Interviewer: The target is bacterial 6-carboxy-5,6,7,8-tetrahydropterin synthase: MLLRKEFTFDAAHNLVEYHGKCERLHGHTYKLAVTLKGIPDKEGMIIDFCEVSSLVREKVVSKLDHAYLNDIVPQPTAEYIARWVWEQVEEPLRRPNCTLWSVEVWETATSCAVLTAEDFDRA

The starting minibinder is: GKYSLEELKKYRLDFLVVYIKVRKGLEKEFTEEEKKDYKLFREVMKDMKKEKGLTVSEFFKYLQ

Backbone model:
Amino acid sequence: MLLRKEFTFDAAHNLVEYHGKCERLHGHTYKLAVTLKGIPDKEGMIIDFCEVSSLVREKVVSKLDHAYLNDIVPQPTAEYIARWVWEQVEEPLRRPNCTLWSVEVWETATSCAVLTAEDFDRA
Amino acid sequence: GKYSLEELKKYRLDFLVVYIKVRKGLEKEFTEEEKKDYKLFREVMKDMKKEKGLTVSEFFKYLQ
Repeated sequence: MLLRKEFTFDAAHNLVEYHGKCERLHGHTYKLAVTLKGIPDKEGMIIDFCEVSSLVREKVVSKLDHAYLNDIVPQPTAEYIARWVWEQVEEPLRRPNCTLWSVEVWETATSCAVLTAEDFDRA
Repeated sequence: GKYSLEELKKYRLDFLVVYIKVRKGLEKEFTEEEKKDYKLFREVMKDMKKEKGLTVSEFFKYLQ
């Protein structure tokens, strides 16, 4: 069973080597989706949504919101932001009954990077 | 104040860009549009500090 929580934050970035050029500084409203895979516990929950919200806000949103992303994530593409988010929350969200399944980072309403647990299965 | 919350929300990314540029010492690189955005941002922040006691960080959260 999957449990999904969504967050938003505003941030600015510029990609230094985009098509061999330095991009102008611009902002996005990002959507972040964190998905856990697990089995409900004795109380019928995979994990408490309030606990997920607190951990993700503390570890991720509080750092990225209103920030210049290049200071936090080198070359802050949606893909590299998603990897950075995974690294911040994977262990804090781990429980005996659930693990991190995916991180989605939407740079626009129609464009996202999706990082899944399968991406860490090395061939 | 002078502007509704809904009007100010339309500028939040523009305000963020000019705020970040100022913090990084990049005011000389403002476009004409960014000069207007920064002037508005300063005007609104003056009012928000006076009327609500908001810091810049609190103001950006207020616009979310």

All structures and binding outcomes here are computed estimates, and none has been measured.

Is binding preserved when the binder carries L16Y and V17M?

Designer: No, predicted binding falls sharply, so the starting design remains the current lead. In its first helix, L16 rests against target D10, A11 and H66, and V17 against target L25 and H26. The variant has no reliable bound pose, perhaps because the larger side chains crowd this surface.

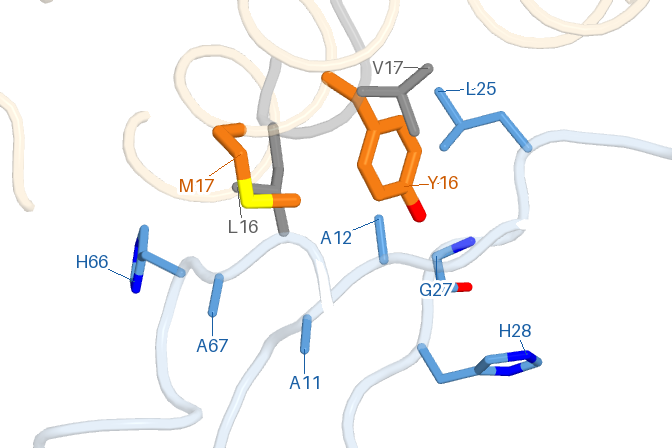
L16Y and V17M, with old side chains gray, new ones orange, and target residues including A11, L25 and H66 blue. Dashes in these pictures mark polar contacts in a single prediction; the description keeps to bonds found in a majority of the models.

Interviewer: Do D14K, T55D and F60S favour binding or disfavour it?

Designer: They favour it in the prediction, and this becomes the current lead. Binder positions 14 and 55 make no steady contact before or after. Position 60 loses target H66, and binder Q64 loses its hydrogen bond to target D65. New packing may compensate: binder R12, L16 and K61 now meet target D10, A12 and H66, respectively.

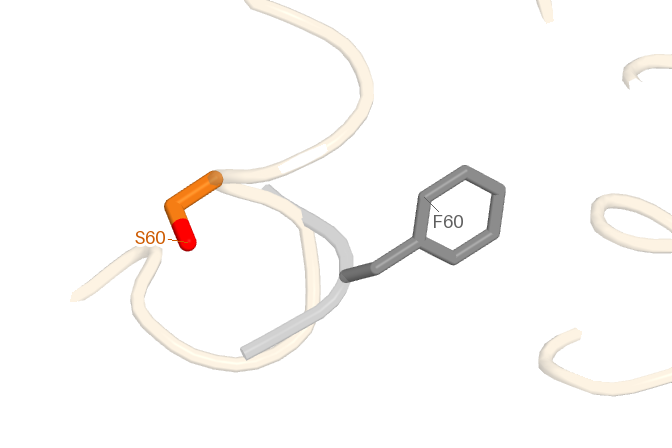
F60S, with the old binder laid onto the new pose and no target residue close enough to draw.

Interviewer: Would L16I and K61F strengthen the binder's grip?

Designer: Yes, modelled binding strengthens, and both carry forward. I16 keeps target D10 and H66 but releases A11 and A12, while binder I20 picks up A12. In the third helix, F61 lies against target H66 as the lysine did, possibly offering a better surface for that ring. Binder R12 loses its hydrogen bond to target T29. Neither mutation can be credited alone.

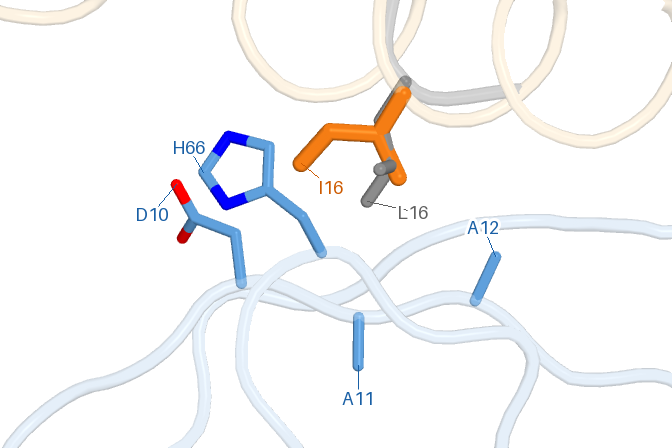
L16I beside target D10, A11, A12 and H66.

Interviewer: With R12K and V56E, does the binder become less sticky?

Designer: No, it's predicted to be about equally sticky, so the current lead stays. Lysine keeps the packing and salt bridge with target D10 and adds a hydrogen bond to target T29, suggesting either positive side chain serves. Binder position 56 has no steady contact either way.

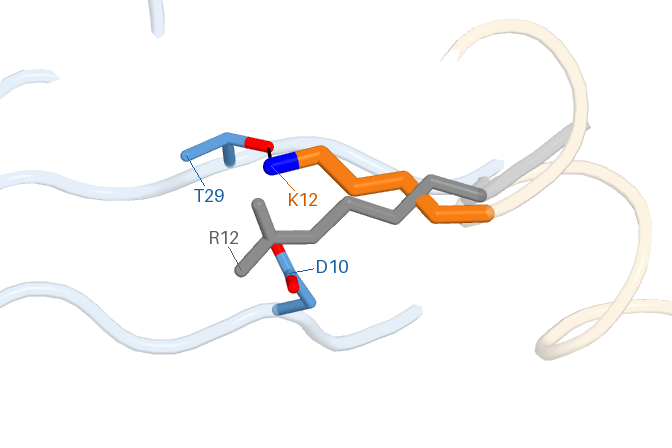
R12K beside target D10 and T29.

Interviewer: Is binding preserved with Y19L and I20V?

Designer: No, it's predicted to be greatly reduced. Binder I20 reaches target A12, L25, A67 and Y68, whereas the shorter valine reaches only L25 and Y68. Position 19 also loses a faint touch on target H66. The lost packing seems to outweigh a new hydrogen bond from binder R23 to that histidine's backbone.

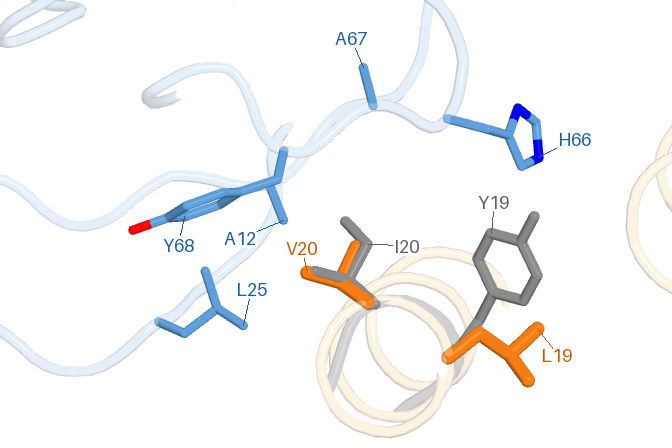
I20V and Y19L with target A12, L25, H66, A67 and Y68.

Interviewer: Do I16R and F61L favour binding or disfavour it?

Designer: They strongly disfavour it, by the computed estimate. Both original residues touch target H66, and I16 also touches target D10. Arginine might seem a good partner for that aspartate, but the design cannot be placed confidently. Burying a long, charged side chain may be costly, though F61L could contribute.

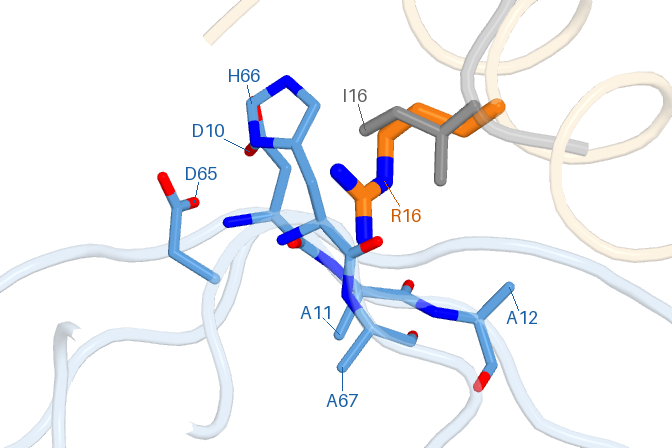
I16R laid onto the earlier design's pose, near target D10, D65 and H66.

Interviewer: Would R12D and I16M tighten the grip?

Designer: No, the predicted grip weakens. D12 loses the salt bridge to target D10 and may repel it. Methionine adds target A11 and A12, and binder E29's backbone hydrogen-bonds to target R24, but binder I20 loses target A12 and L25.

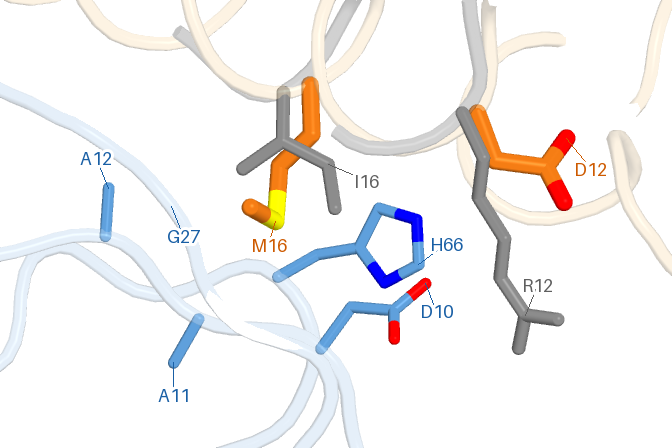
I16M and R12D near target D10, A11, A12 and H66.

Interviewer: Do V17L and F61V make the binder less sticky?

Designer: Yes, far less sticky in the prediction. V17 sits against target L25 and H26, and F61 against target H66. No dependable pose emerges for the variant, so crowding at 17 and lost coverage at 61 are only possibilities.

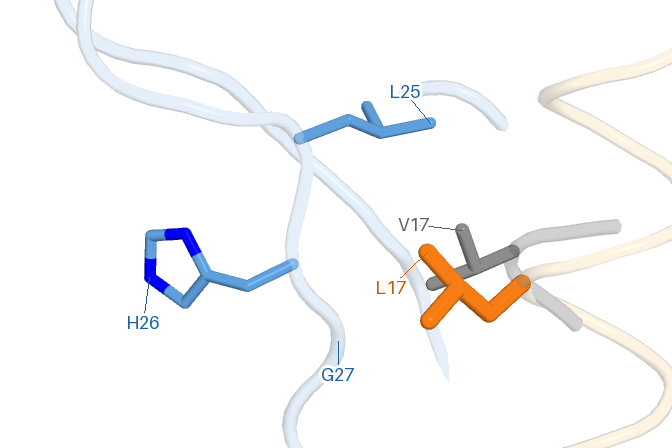
V17L beside target L25, H26 and G27.

Interviewer: Does binding hold up with L13E, Y19L and F61V?

Designer: No, it's expected to drop steeply. E13 keeps target G27 and H28 and hydrogen-bonds to the backbone of target T29, but loses leucine's contact with target D10, plausibly through charge repulsion. Binder positions 19 and 61 both let go of target H66. New contacts from binder I16 and R23 apparently don't compensate.

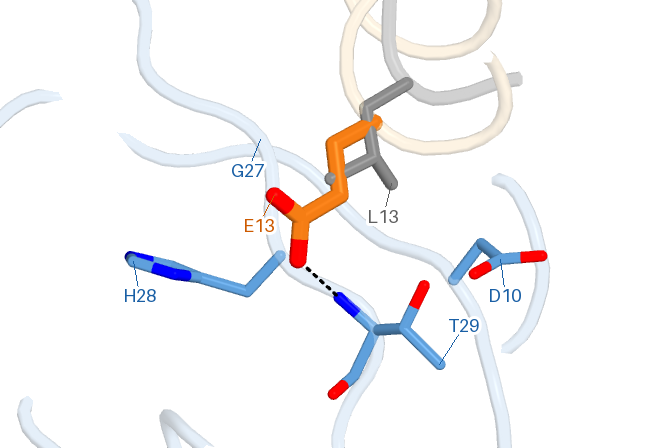
L13E with target D10, G27, H28 and T29.

Interviewer: Do I16W, I20V and K21F work for binding or against it?

Designer: Heavily against it, as modelled. The original residues cover a stretch including target D10, H66, Y68 and L25, and the variant finds no convincing placement. Tryptophan may be too bulky at 16, but the mutations can't be separated.

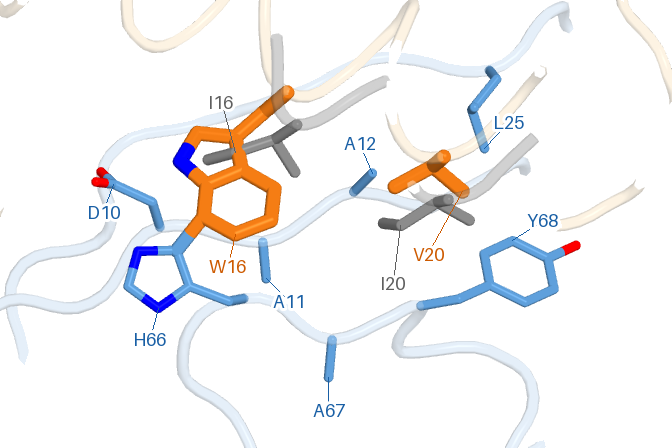
I16W and I20V near target D10, L25, H66 and Y68.

Interviewer: Would R12H and Y62A strengthen the hold?

Designer: No, the predicted hold is much weaker. H12 packs against and hydrogen-bonds to target D10 and H66, but histidine is mostly neutral and the salt bridge disappears. Alanine also removes binder Y62's packing against H66. Either loss could matter.

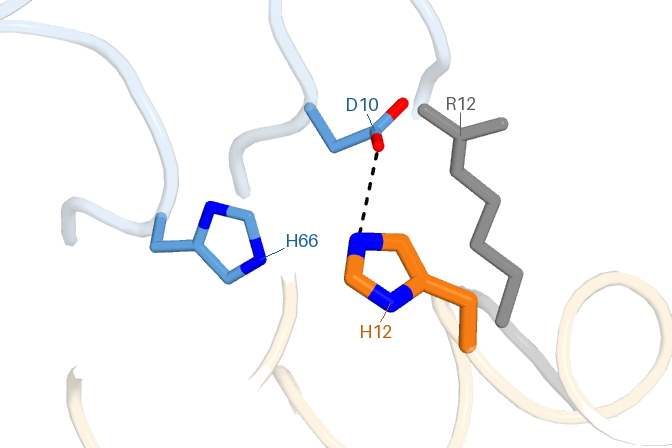
R12H beside target D10 and H66.

Interviewer: With L13T and V17W, is the binder less sticky?

Designer: Yes, it's predicted to be much less sticky, without a trustworthy pose. L13 normally covers target D10, G27 and H28, and threonine offers less hydrophobic surface. Tryptophan may also overfill valine's place against target L25 and H26.

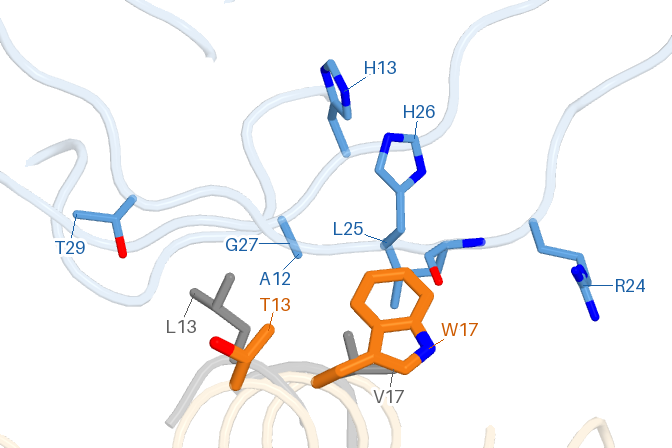
V17W and L13T laid onto the earlier design's pose, near target L25, H26 and G27.

Interviewer: Is binding preserved with L13V and I16V?

Designer: Yes, essentially preserved in the prediction, though the current lead stays. V13 keeps target G27 and H28 but loses D10, while V16 keeps target D10 and trades H66 for A11. Binder Y62 gains a hydrogen bond to H66, and binder I20 loses target L25. Smaller hydrophobic residues seem tolerable at both positions.

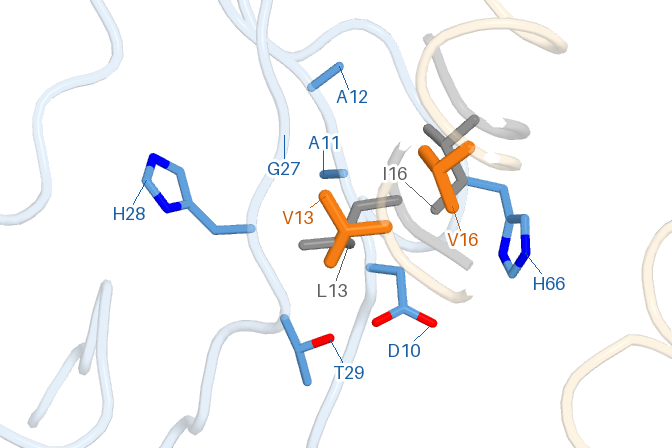
L13V and I16V with target D10, A11, G27, H28 and H66.

Interviewer: Do K24H and V56E favour binding or disfavour it?

Designer: They're computed to disfavour it greatly. H24 still touches target Y68 but loses lysine's salt bridge to target D71, and binder Y62 comes off target H66. V56E makes no steady contact and is tolerated alongside R12K, so K24H is the likelier cause.

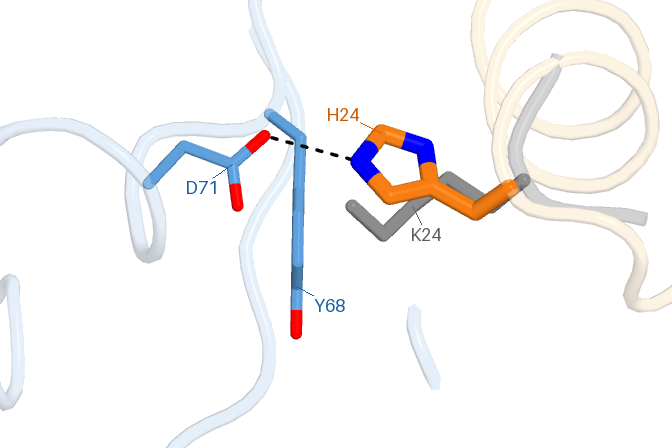
K24H beside target Y68 and D71.

Interviewer: Would K24Y, F61L and Y62S strengthen the grip?

Designer: No, the modelled grip weakens drastically, and the pose is uncertain. Tyrosine cannot replace lysine's charge pairing with target D71, and the other mutations remove aromatic rings from beside target H66. Both effects could contribute.

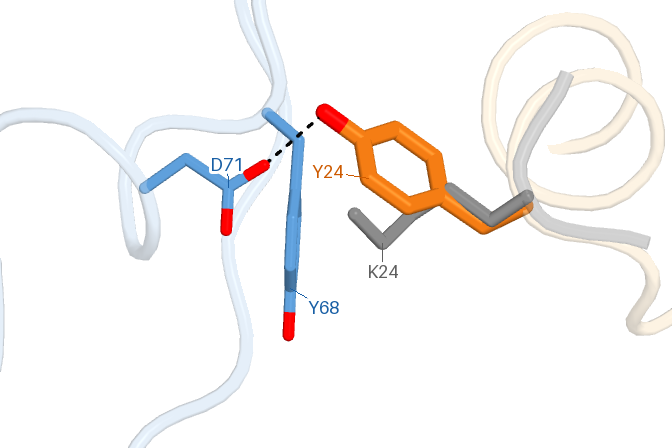
K24Y beside target Y68 and D71.

Interviewer: With S57D and S60F, does the binder become less sticky?

Designer: No, it's predicted to be far stickier, and becomes the current lead. Neither third-helix serine has a steady contact, whereas D57 hydrogen-bonds to target H66 and F60 packs against it. Binder R12 adds a salt bridge to target D65, keeping its bridge to D10 but not its packing there. Binder V17 leaves target L25 and H26. An earlier design improves while losing F60, so the ring's value may depend on its neighbours.

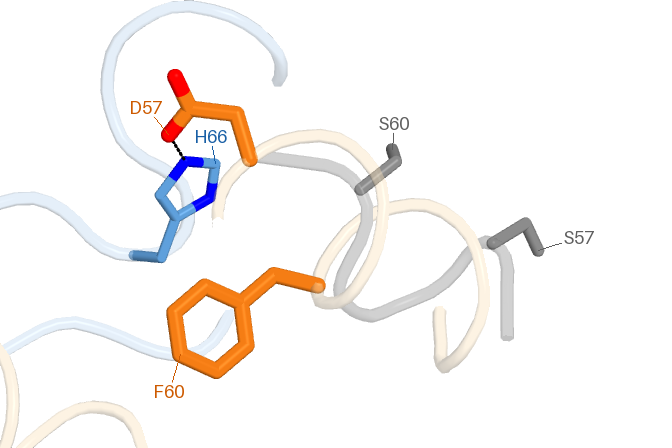
S57D and S60F beside target H66, with the old binder laid onto the new pose.

Interviewer: Is binding preserved with D57E and Q64Y?

Designer: Yes, predicted binding is about the same, so neither carries forward. E57 keeps the hydrogen bond to target H66 and adds packing. Binder Q64 only grazes target T8, V61 and D65, while tyrosine settles against them and hydrogen-bonds to T8's backbone. The contacts don't explain why no gain follows.

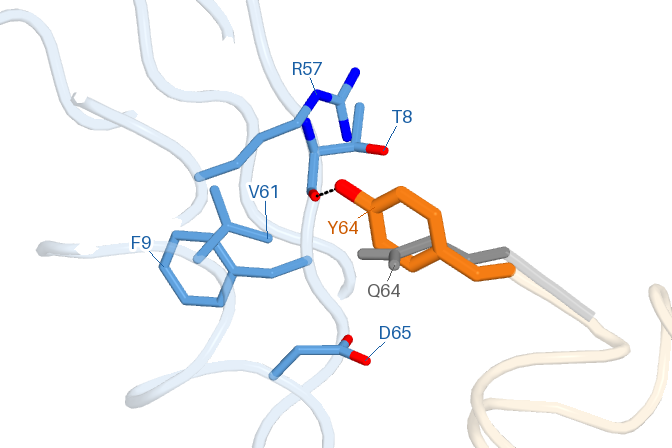
Q64Y near target T8, V61 and D65.

Interviewer: Do R12N, K24L and T31Y favour binding or disfavour it?

Designer: They strongly disfavour predicted binding. N12 retains only a hydrogen bond to target D10, and L24 only packing against target Y68. Their salt bridges to target D10, D65 and D71 vanish, as does binder D57's bond to target H66. Y31's closer contact with target R24 and binder R23's new bridge to D71 seem insufficient.

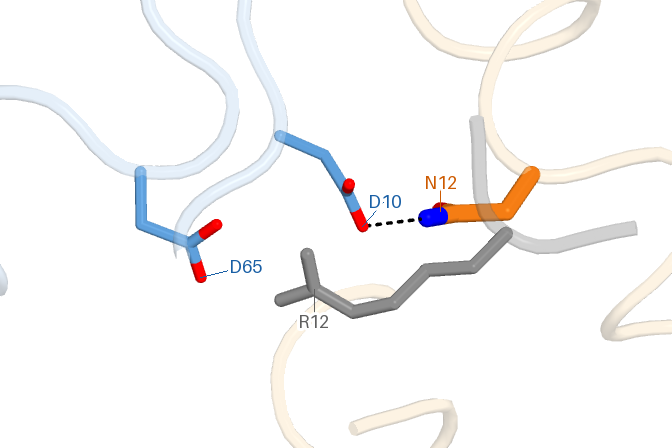
R12N beside target D10 and D65.

Interviewer: Which design comes out best overall?

Designer: The one made by S57D and S60F, predicted to bind far better than the start. With F60 restored, it differs by D14K, L16I, T55D, S57D and K61F.

Its sequence is: GKYSLEELKKYRLKFIVVYIKVRKGLEKEFTEEEKKDYKLFREVMKDMKKEKGLDVDEFFFYLQ

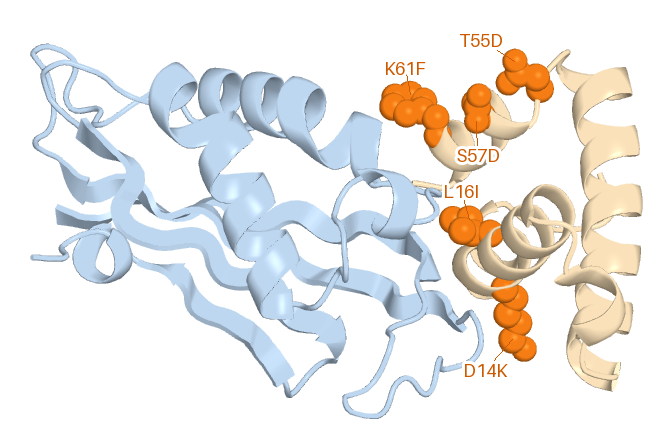
The final complex, with the target pale blue, the binder pale orange and side chains that differ from the start as orange spheres.

Interviewer: What does this target want from a binder?

Designer: The predictions favour a hydrophobic strip on the first helix, flanked by positive charges. Binder position 12 suits arginine, pairing with target D10 and D65, although lysine serves in an earlier design. Position 24 suits lysine, reaching target Y68 and D71. Between them, 13 and 16 suit modest aliphatic side chains, and 20 suits isoleucine against target L25, A67 and Y68. On the third helix, the favoured combination is an acidic residue at 57 and phenylalanine at 60, both engaging target H66.

The predictions discourage losing either positive charge, putting aromatics or arginine at 16, making 13 polar, enlarging 17, shortening 20, or removing the rings at 19, 61 and 62. Those mutations all come alongside others, so each warning is an inference.